# Fitting a helical minibinder to a sheet of mixed chemistry

How can a pair of helices cover a β-sheet on which greasy side chains lie among amides and charges of both signs? Burying the hydrocarbon is attractive, but any polar group buried along with it gives up water and needs a new partner. That was the problem posed by our target, a ribosomal subunit interface protein from Chitinophagales.

The target sequence: MDIIIQSLGFKASDHLEGYIREKLGKLNPSEHVIRANVMLFQGPNRSTPNDYCEIRLEVPGNDHFVKEQSTQFEQSVDSAVNKLQQMLRKQKEKQVDHFQGRHN

The starting minibinder, 84 residues long: MREEFRRALERFRRALERYKYEDEAEARAARKAYELLVRIYERGDLRGLEDVMEWLREFLWRVTREGDRELQEIIKEFFDLLRQ

In silico complex, binder last:
């Protein structure tokens, strides 16, 4: 899996980048994820939550997109990855159903 | 800073002129985004800033997927120049 991390308007620390790579590495390995593009940015309002994480996953046959916001980037990453895991599980269930239904 | 913004605008204009848009609506959206950036540079008028930043994020995703390194760098520079 290729991982591209783009922080917009600030420089993400090595720790934050390492955190993101670790969380994405725990996505279901049975899914063939080609690439993950992560965008980190802060919203224009100074109210919290203001730390945004967008992730676009490239998976054969379908792309997945999530956008999350929290008071810290790590929380936004956690939330985004959790939703991506749910999306990947639902996609796998549909593939299994179609494959079984196409027997013979 | 101000000179960096002007140079970024010129590079962006040239890159947008070379870019292969899928349709005229996309080309018009790019022109409008460029015009908003020029207004910010010339007048410090921040009306529409949120809209242009949202458009820039969407365009960045697309040019990243396409492997256009020049546009990726130009767009990221605008986020640096526009931060508070």
């Amino acid at each position: 899996m290729d991982i591209i991390i783009q922080s917009l308007g600030f420089k993400a620390s090595d720790h934050l980048e390492g955190y993101i790579r670790e969380k994405l590495g725990k996505l279901n390995p049975s899914e063939h994820v080609i690439r993950a593009n992560v965008m980190l940015f802060q919203g224009p309002n100074r109210s919290t939550p203001n730390d945004y994480c967008e992730i676009r996953l490239e998976v054969p046959g379908n792309d997945h997109f999530v956008k999350e916001q929290s008071t810290q980037f790590e929380q936004s990453v956690d939330s985004a990855v959790n939703k991506l895991q749910q999306m990947l599980r639902k996609q796998k269930e549909k593939q299994v159903d179609h494959f079984q239904g196409r027997h013979n | 800073m101000r000179e960096e913004f002007r140079r970024a605008l010129e590079r962006f204009r040239r890159a947008l002129e070379r870019y292969k848009y899928e349709d005229e609506a996309e080309a018009r959206a790019a022109r409008k985004a460029y015009e908003l950036l020029v207004r910010i540079y010339e007048r410090g008028d921040l009306r529409g800033l949120e809209d242009v930043m949202e458009w820039l994020r969407e365009f960045l995703w697309r040019v990243t997927r396409e492997g256009d390194r020049e546009l990726q760098e130009i767009i990221k520079e605008f986020f640096d120049l526009l931060r508070q």

All structures and binding outcomes here came from computed models of the complex, and none was measured.

The binder's third helix lay across the target's strands, meeting hydrophobic Ile4, Leu8, Met39 and Phe41, polar Gln6, and charged Arg56 and Asp63. Its fourth helix reached the target's Gln6 and Leu8. Each variant was made from, and compared with, the best design so far, which I will call the template.

## The middle of the sheet

We began with R57N/Q72Y/F79L, and predicted affinity was far lower. In the template, binder Arg57 and Phe79 both rested on target Leu8, with Arg57 also covering Phe41, while Gln72 only grazed target Gln6. Shrinking both partners of Leu8 may have exposed that patch, but the variant had no reliable pose to inspect.

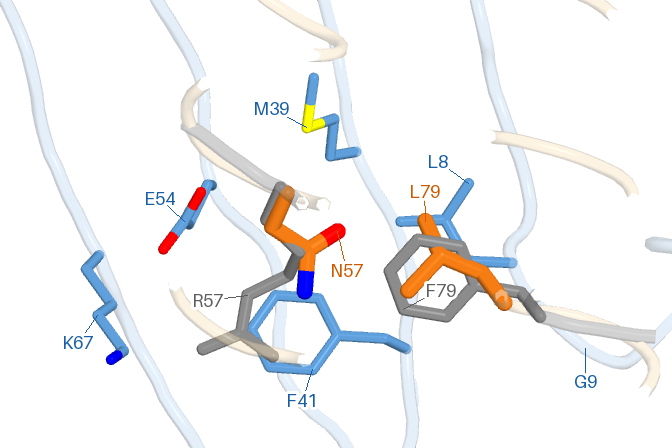
R57N and F79L laid onto the earlier pose near target Leu8, Met39 and Phe41, with old side chains gray, new ones orange and target residues blue. The close-ups each come from a single predicted structure, whose polar contacts are dashed; only those that persist from model to model count as bonds in the text.

E58L/W61F/F79Y was computed to be unfavorable. Binder Glu58 had formed a salt bridge with target Arg56, which leucine hardly reached. Phe61 lay against the target's Asn37 and Met39 instead of Arg56, and Tyr79 stayed on Leu8. Leaving the arginine unpartnered plausibly cost more than a new hydrogen bond from binder Lys76 to target Gln6 repaid.

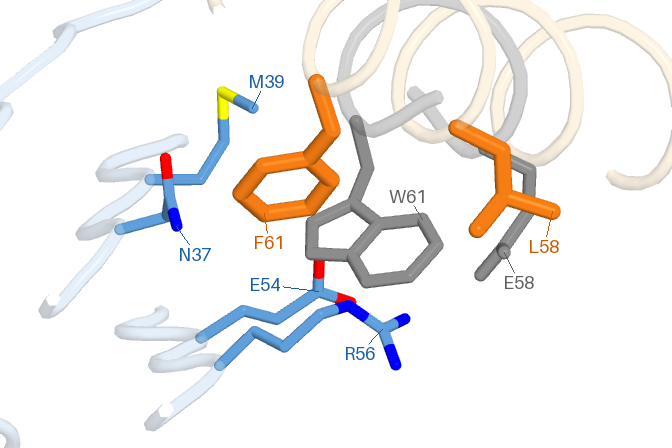
W61F and E58L beside target Asn37, Met39 and Arg56.

For E58T/L60H/F79L, the predicted effect was strongly negative, and no dependable pose emerged. Besides removing the acid that paired with target Arg56 and shrinking binder Phe79, it put a polar ring in place of Leu60, which had nestled among the target's Gln6, Leu8 and Met39. Any of these could have been responsible.

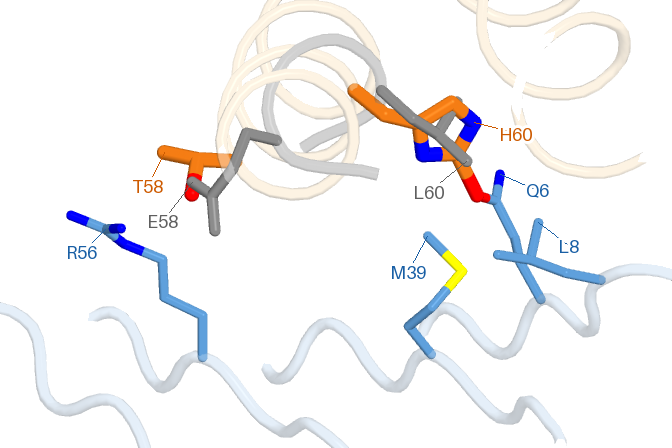
L60H and E58T with target Gln6, Leu8, Met39 and Arg56.

## The glycine loop and the charged flank

M53Q/R83N was expected to be a much stronger binder and became the template. Binder position 53 had no lasting contact before or after. On the fourth helix, Arg83 had merely brushed target Gly9, whereas Asn83 hydrogen-bonded to its backbone. Glycine leaves its backbone accessible, so a short amide probably suited this loop, though neither swap was tested alone. Binder Arg57 and Arg65 also gained packing against the target's Glu54 and Glu58, respectively.

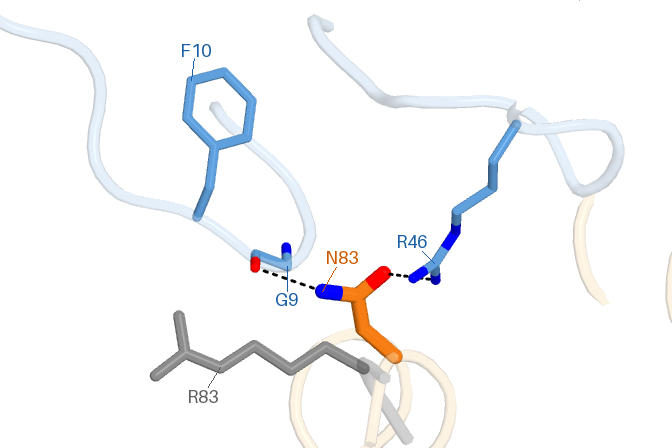
R83N next to target Gly9 and Phe10.

V52A/W61F/E66Q was predicted to be beneficial, and all three swaps were carried forward. Binder positions 52 and 66 stayed off the target, and Phe61 lay on target Asn37 and Arg56 just as tryptophan had in this template. Elsewhere, binder Glu54 gained a salt bridge to target Lys67, and binder Arg65 no longer sat near the like-charged target Arg35. Better charge pairing may explain the gain, but no single swap could be credited.

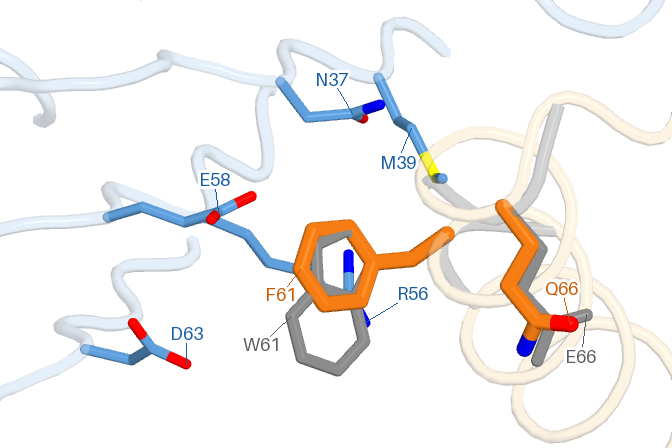
W61F and E66Q with target Asn37, Arg56 and Asp63.

With E58F/F79M/D80E, predicted affinity fell sharply. Binder Phe58 lay against target Arg56, Met79 still touched Leu8, and Glu80 settled on Gly9. An aromatic ring can stack on arginine but cannot balance its charge, so the missing salt bridge was again a suspect, along with the lost ring at 79.

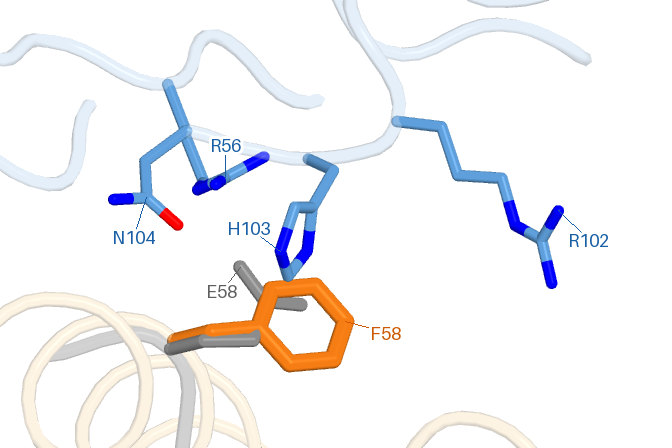
E58F beside target Arg56 and the target's C-terminal Arg102, His103 and Asn104.

## The rim and the hydrophobic patch

L49S/K76T was predicted to be neutral, so the template stayed. Binder Leu49 had touched target Pro44 and Lys76 had leaned on Gln6. Neither smaller replacement kept its contact, and binder Leu60 also slipped off target Leu8. Apparently these contacts could be spared.

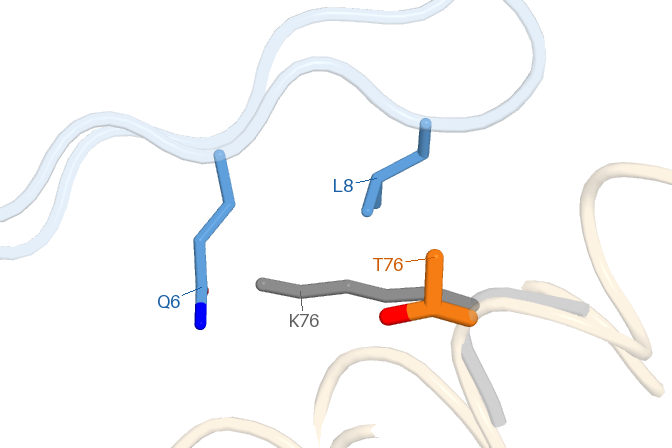
K76T near target Gln6 and Leu8.

R57M/E58N/L60D was computed to be highly unfavorable, and the binder adopted a different pose. The template's Arg57 had spread over target Leu8, Met39 and Phe41 and formed a salt bridge with target Glu54, despite the nearby positive Lys67. Met57 instead lay among the target's Asn37, Glu54, Ile55, Arg56 and Phe65. Asn58 lost steady contact, and Asp60 paired with target Lys67 while approaching the like-charged Glu54. I suspect an acid was poorly suited to leucine's largely greasy seat.

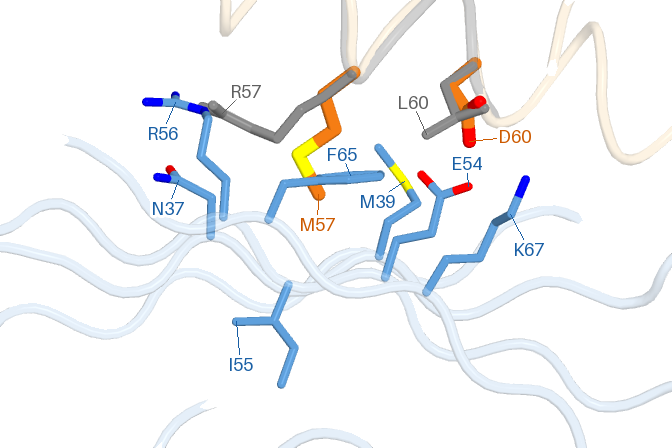
R57M and L60D, with the old binder laid onto the new pose, among target Met39, Glu54, Arg56, Phe65 and Lys67.

Predicted affinity was also far lower for R57L/L60N/R65K. Binder Leu57 kept target Met39 and Phe41 but lost Leu8 and Glu54. Asn60 hydrogen-bonded to target Gln6 and touched Met39, yet it too left Leu8. Lys65 did not reproduce arginine's salt bridge to target Asp63. One reading was that the new hydrogen bond could not compensate for lost charge pairs and hydrophobic cover.

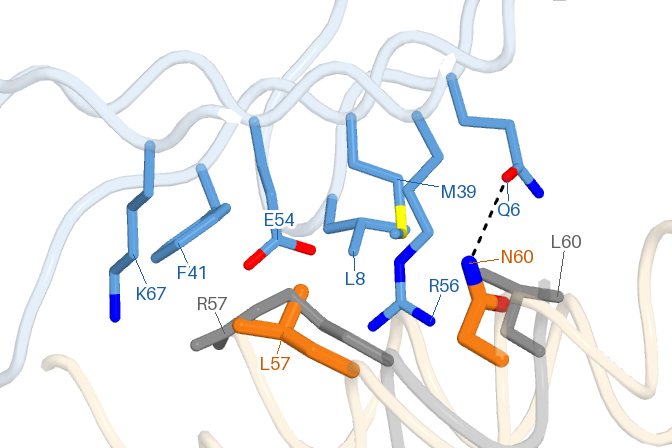
R57L and L60N facing target Gln6, Leu8, Met39, Phe41 and Glu54.

R57S/R65W was expected to be a much weaker binder. Binder Ser57 hydrogen-bonded to target Glu54 but was too short to cover the hydrophobic patch. Trp65 gave up target Asp63 and spread over Ile4, Arg35, Ala36 and Asn37. That fresh packing seemingly did not replace what the arginines had supplied.

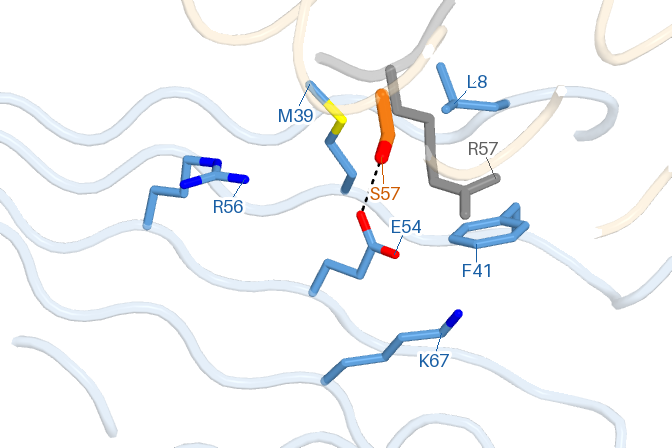
R57S with target Leu8, Met39, Phe41 and Glu54.

The predicted effect of R57F/Q72N/D80L was severely negative, with no trustworthy pose. Binder Gln72 and Asp80 had only skimmed the target, which made position 57 the likeliest cause. Phenylalanine offered a greasy surface but nothing to pair with target Glu54.

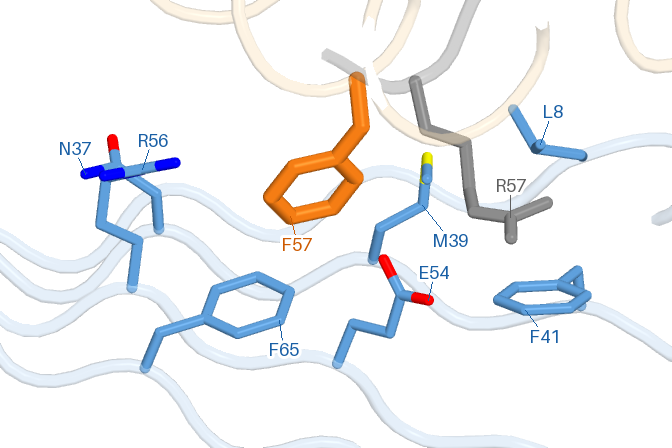
R57F near target Leu8, Met39, Phe41 and Glu54.

## Across the strands, from Gln6 to Asp63

T64N/F79Y lowered predicted affinity. Like threonine, binder Asn64 touched target Ile4 and hydrogen-bonded to Gln6, and it added a bond to Asn37. Tyr79 remained on target Leu8. However, binder Glu54 lost its bridge to target Lys67, and Lys76 left Gln6. Those indirect losses may have outweighed the extra hydrogen bond.

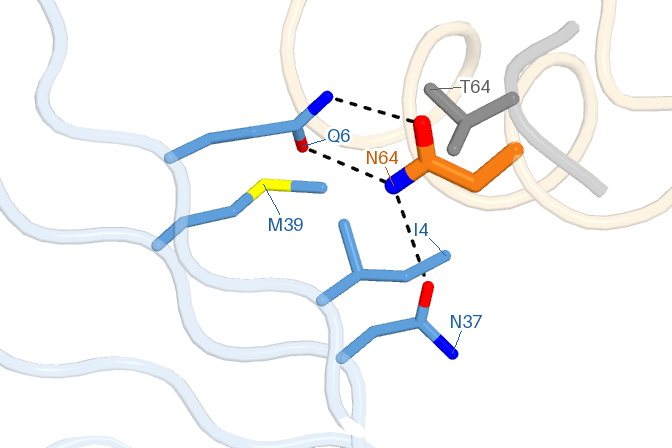
T64N among target Ile4, Gln6 and Asn37.

L49E/E58V/L60I was predicted to be strongly deleterious. Binder Glu49 left target Pro44, Val58 scarcely reached Arg56, and Ile60 kept Met39 but lost Gln6 and Leu8. Isoleucine branches closer to the backbone than leucine, so shape may have mattered at 60, although the lost salt bridge at 58 clouded the comparison.

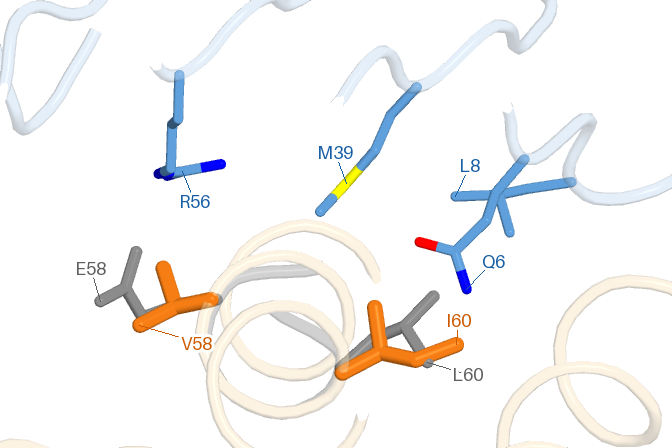
L60I and E58V opposite target Gln6, Leu8, Met39 and Arg56.

F61L/R65M/F79I was computed to be very unfavorable and could not be placed on the target with confidence. It removed the binder's rings over target Asn37, Arg56 and Leu8, together with the charge facing Asp63. Hydrophobic character alone was apparently insufficient.

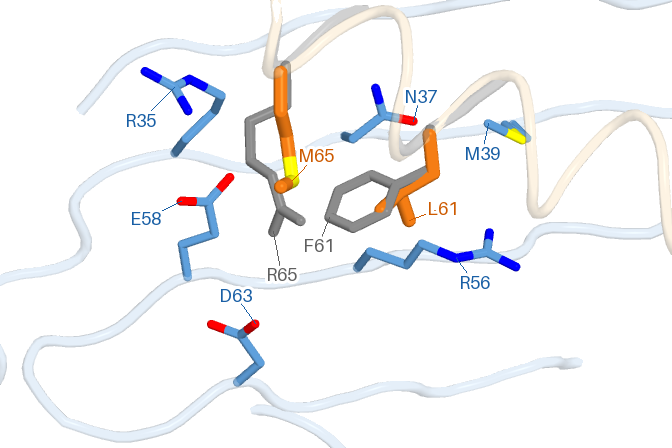
F61L and R65M laid onto the earlier pose, near target Asn37, Arg56 and Asp63.

## Around the target's Glu54 and the flanking loops

For R57K/D80L, predicted affinity was lower. Binder Lys57 retained arginine's contacts, including the bridge to target Glu54, and Leu80 rested on target Gly9. But binder Arg65 lost its bridge to target Asp63, and the Glu54 side chains of the two proteins came close, where they would be expected to repel.

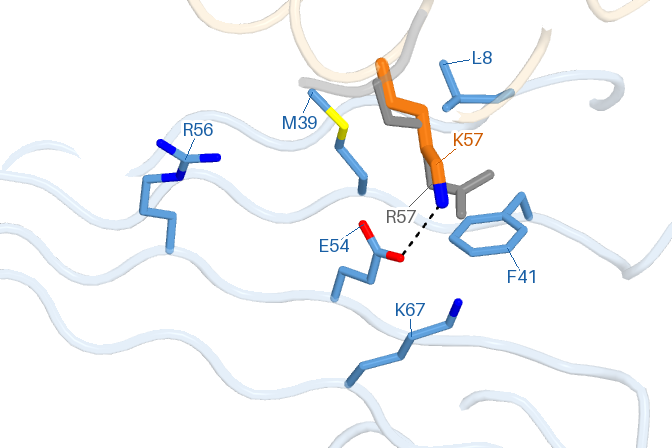
R57K beside target Leu8, Met39, Phe41, Glu54 and Lys67.

R57F/E58L/F79Y had a large negative predicted effect and gave no credible pose. It added a hydroxyl to the binder's ring at 79 and stripped away the partners of target Glu54 and Arg56. The latter losses seemed the more likely explanation.

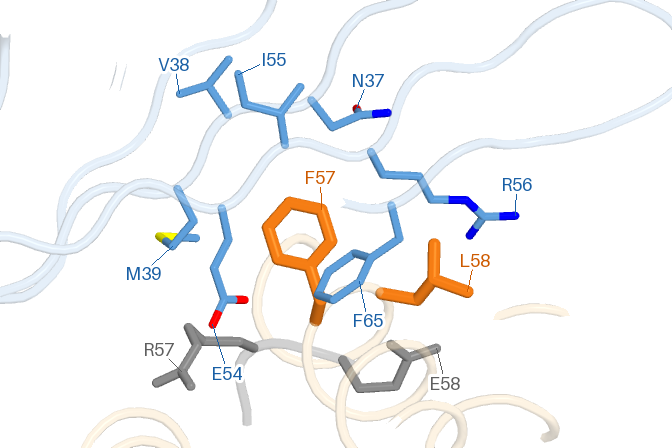
R57F and E58L near target Met39, Glu54 and Arg56.

E50R/R57K was expected to be a weaker binder. Binder Glu50 had touched target Pro44, whereas Arg50 sat near the like-charged Lys67. Lys57 again kept arginine's contacts, yet the two Glu54 residues again drew together and binder Arg65 lost target Asp63, while Leu60 left Leu8. The recurring changes suggested that lysine subtly altered how the helix sat.

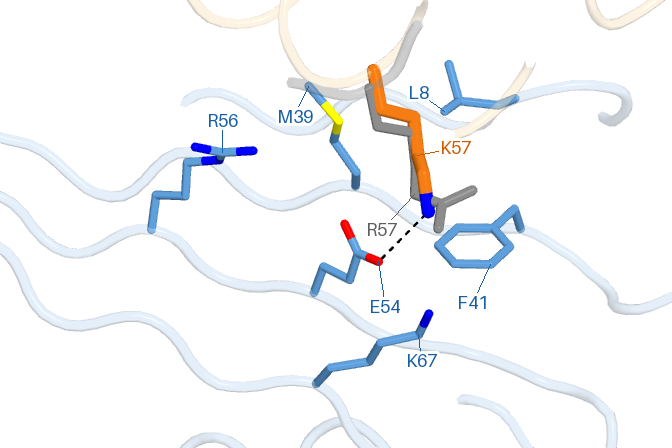
R57K with target Met39, Phe41, Glu54 and Lys67.

L49A/N83D was predicted to be deleterious. Binder Ala49 lost target Pro44, and Asp83 lost the hydrogen bond to the Gly9 backbone. Since Leu49 had been removed earlier at no apparent cost, position 83 was the likelier cause. Aspartate has asparagine's shape but lacks its hydrogen-bond donor.

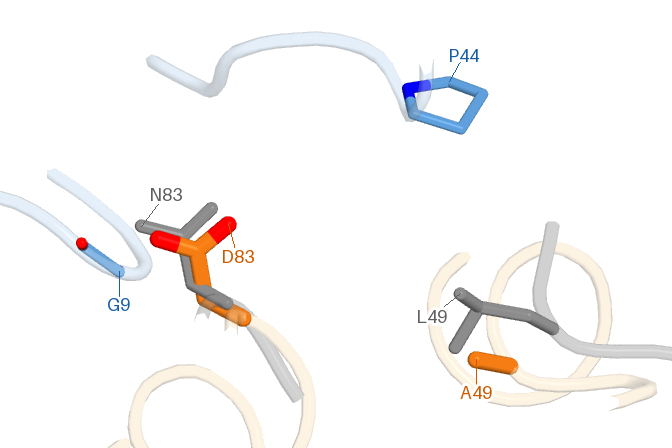
N83D and L49A with target Gly9 and Pro44.

## What this surface asked of a binder

The best design carried V52A/M53Q/W61F/E66Q/R83N. It had a confidently modeled interface and far higher predicted affinity than the starting design.

Its sequence: MREEFRRALERFRRALERYKYEDEAEARAARKAYELLVRIYERGDLRGLEDAQEWLREFLFRVTRQGDRELQEIIKEFFDLLNQ

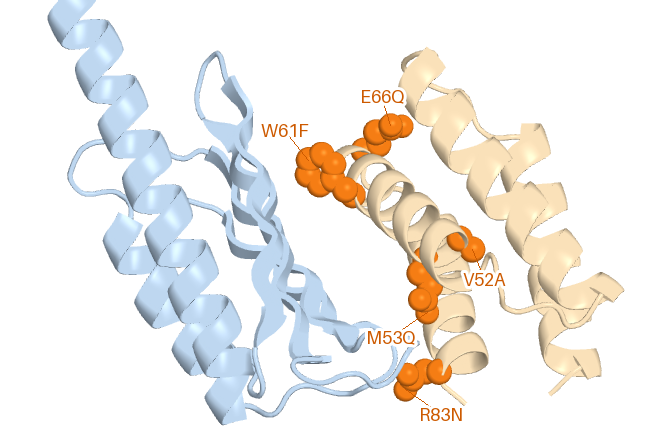
The final complex, with the target pale blue, the binder pale orange and side chains that differ from the start shown as orange spheres.

Swaps always came in groups, so these lessons remained inferences. The predictions favored covering the target's Leu8, Met39 and Phe41 patch with binder Leu60, Phe79 and the long stem of Arg57, whose charged tip also paired with target Glu54. Around that center they favored complementary charges: binder Glu58 for target Arg56, Arg65 for Asp63, and Glu54 for Lys67. They also favored an aromatic ring at binder 61 over target Asn37 and Arg56, Thr64 against Ile4 and Gln6, and a short neutral amide at 83 for the Gly9 backbone.

Binder positions 49 and 76 appeared more forgiving. The changes to avoid, by these predictions, were trading salt bridges for hydrophobic bulk, putting polar or β-branched residues at 60, removing the ring at 79, and replacing Arg57, even with lysine.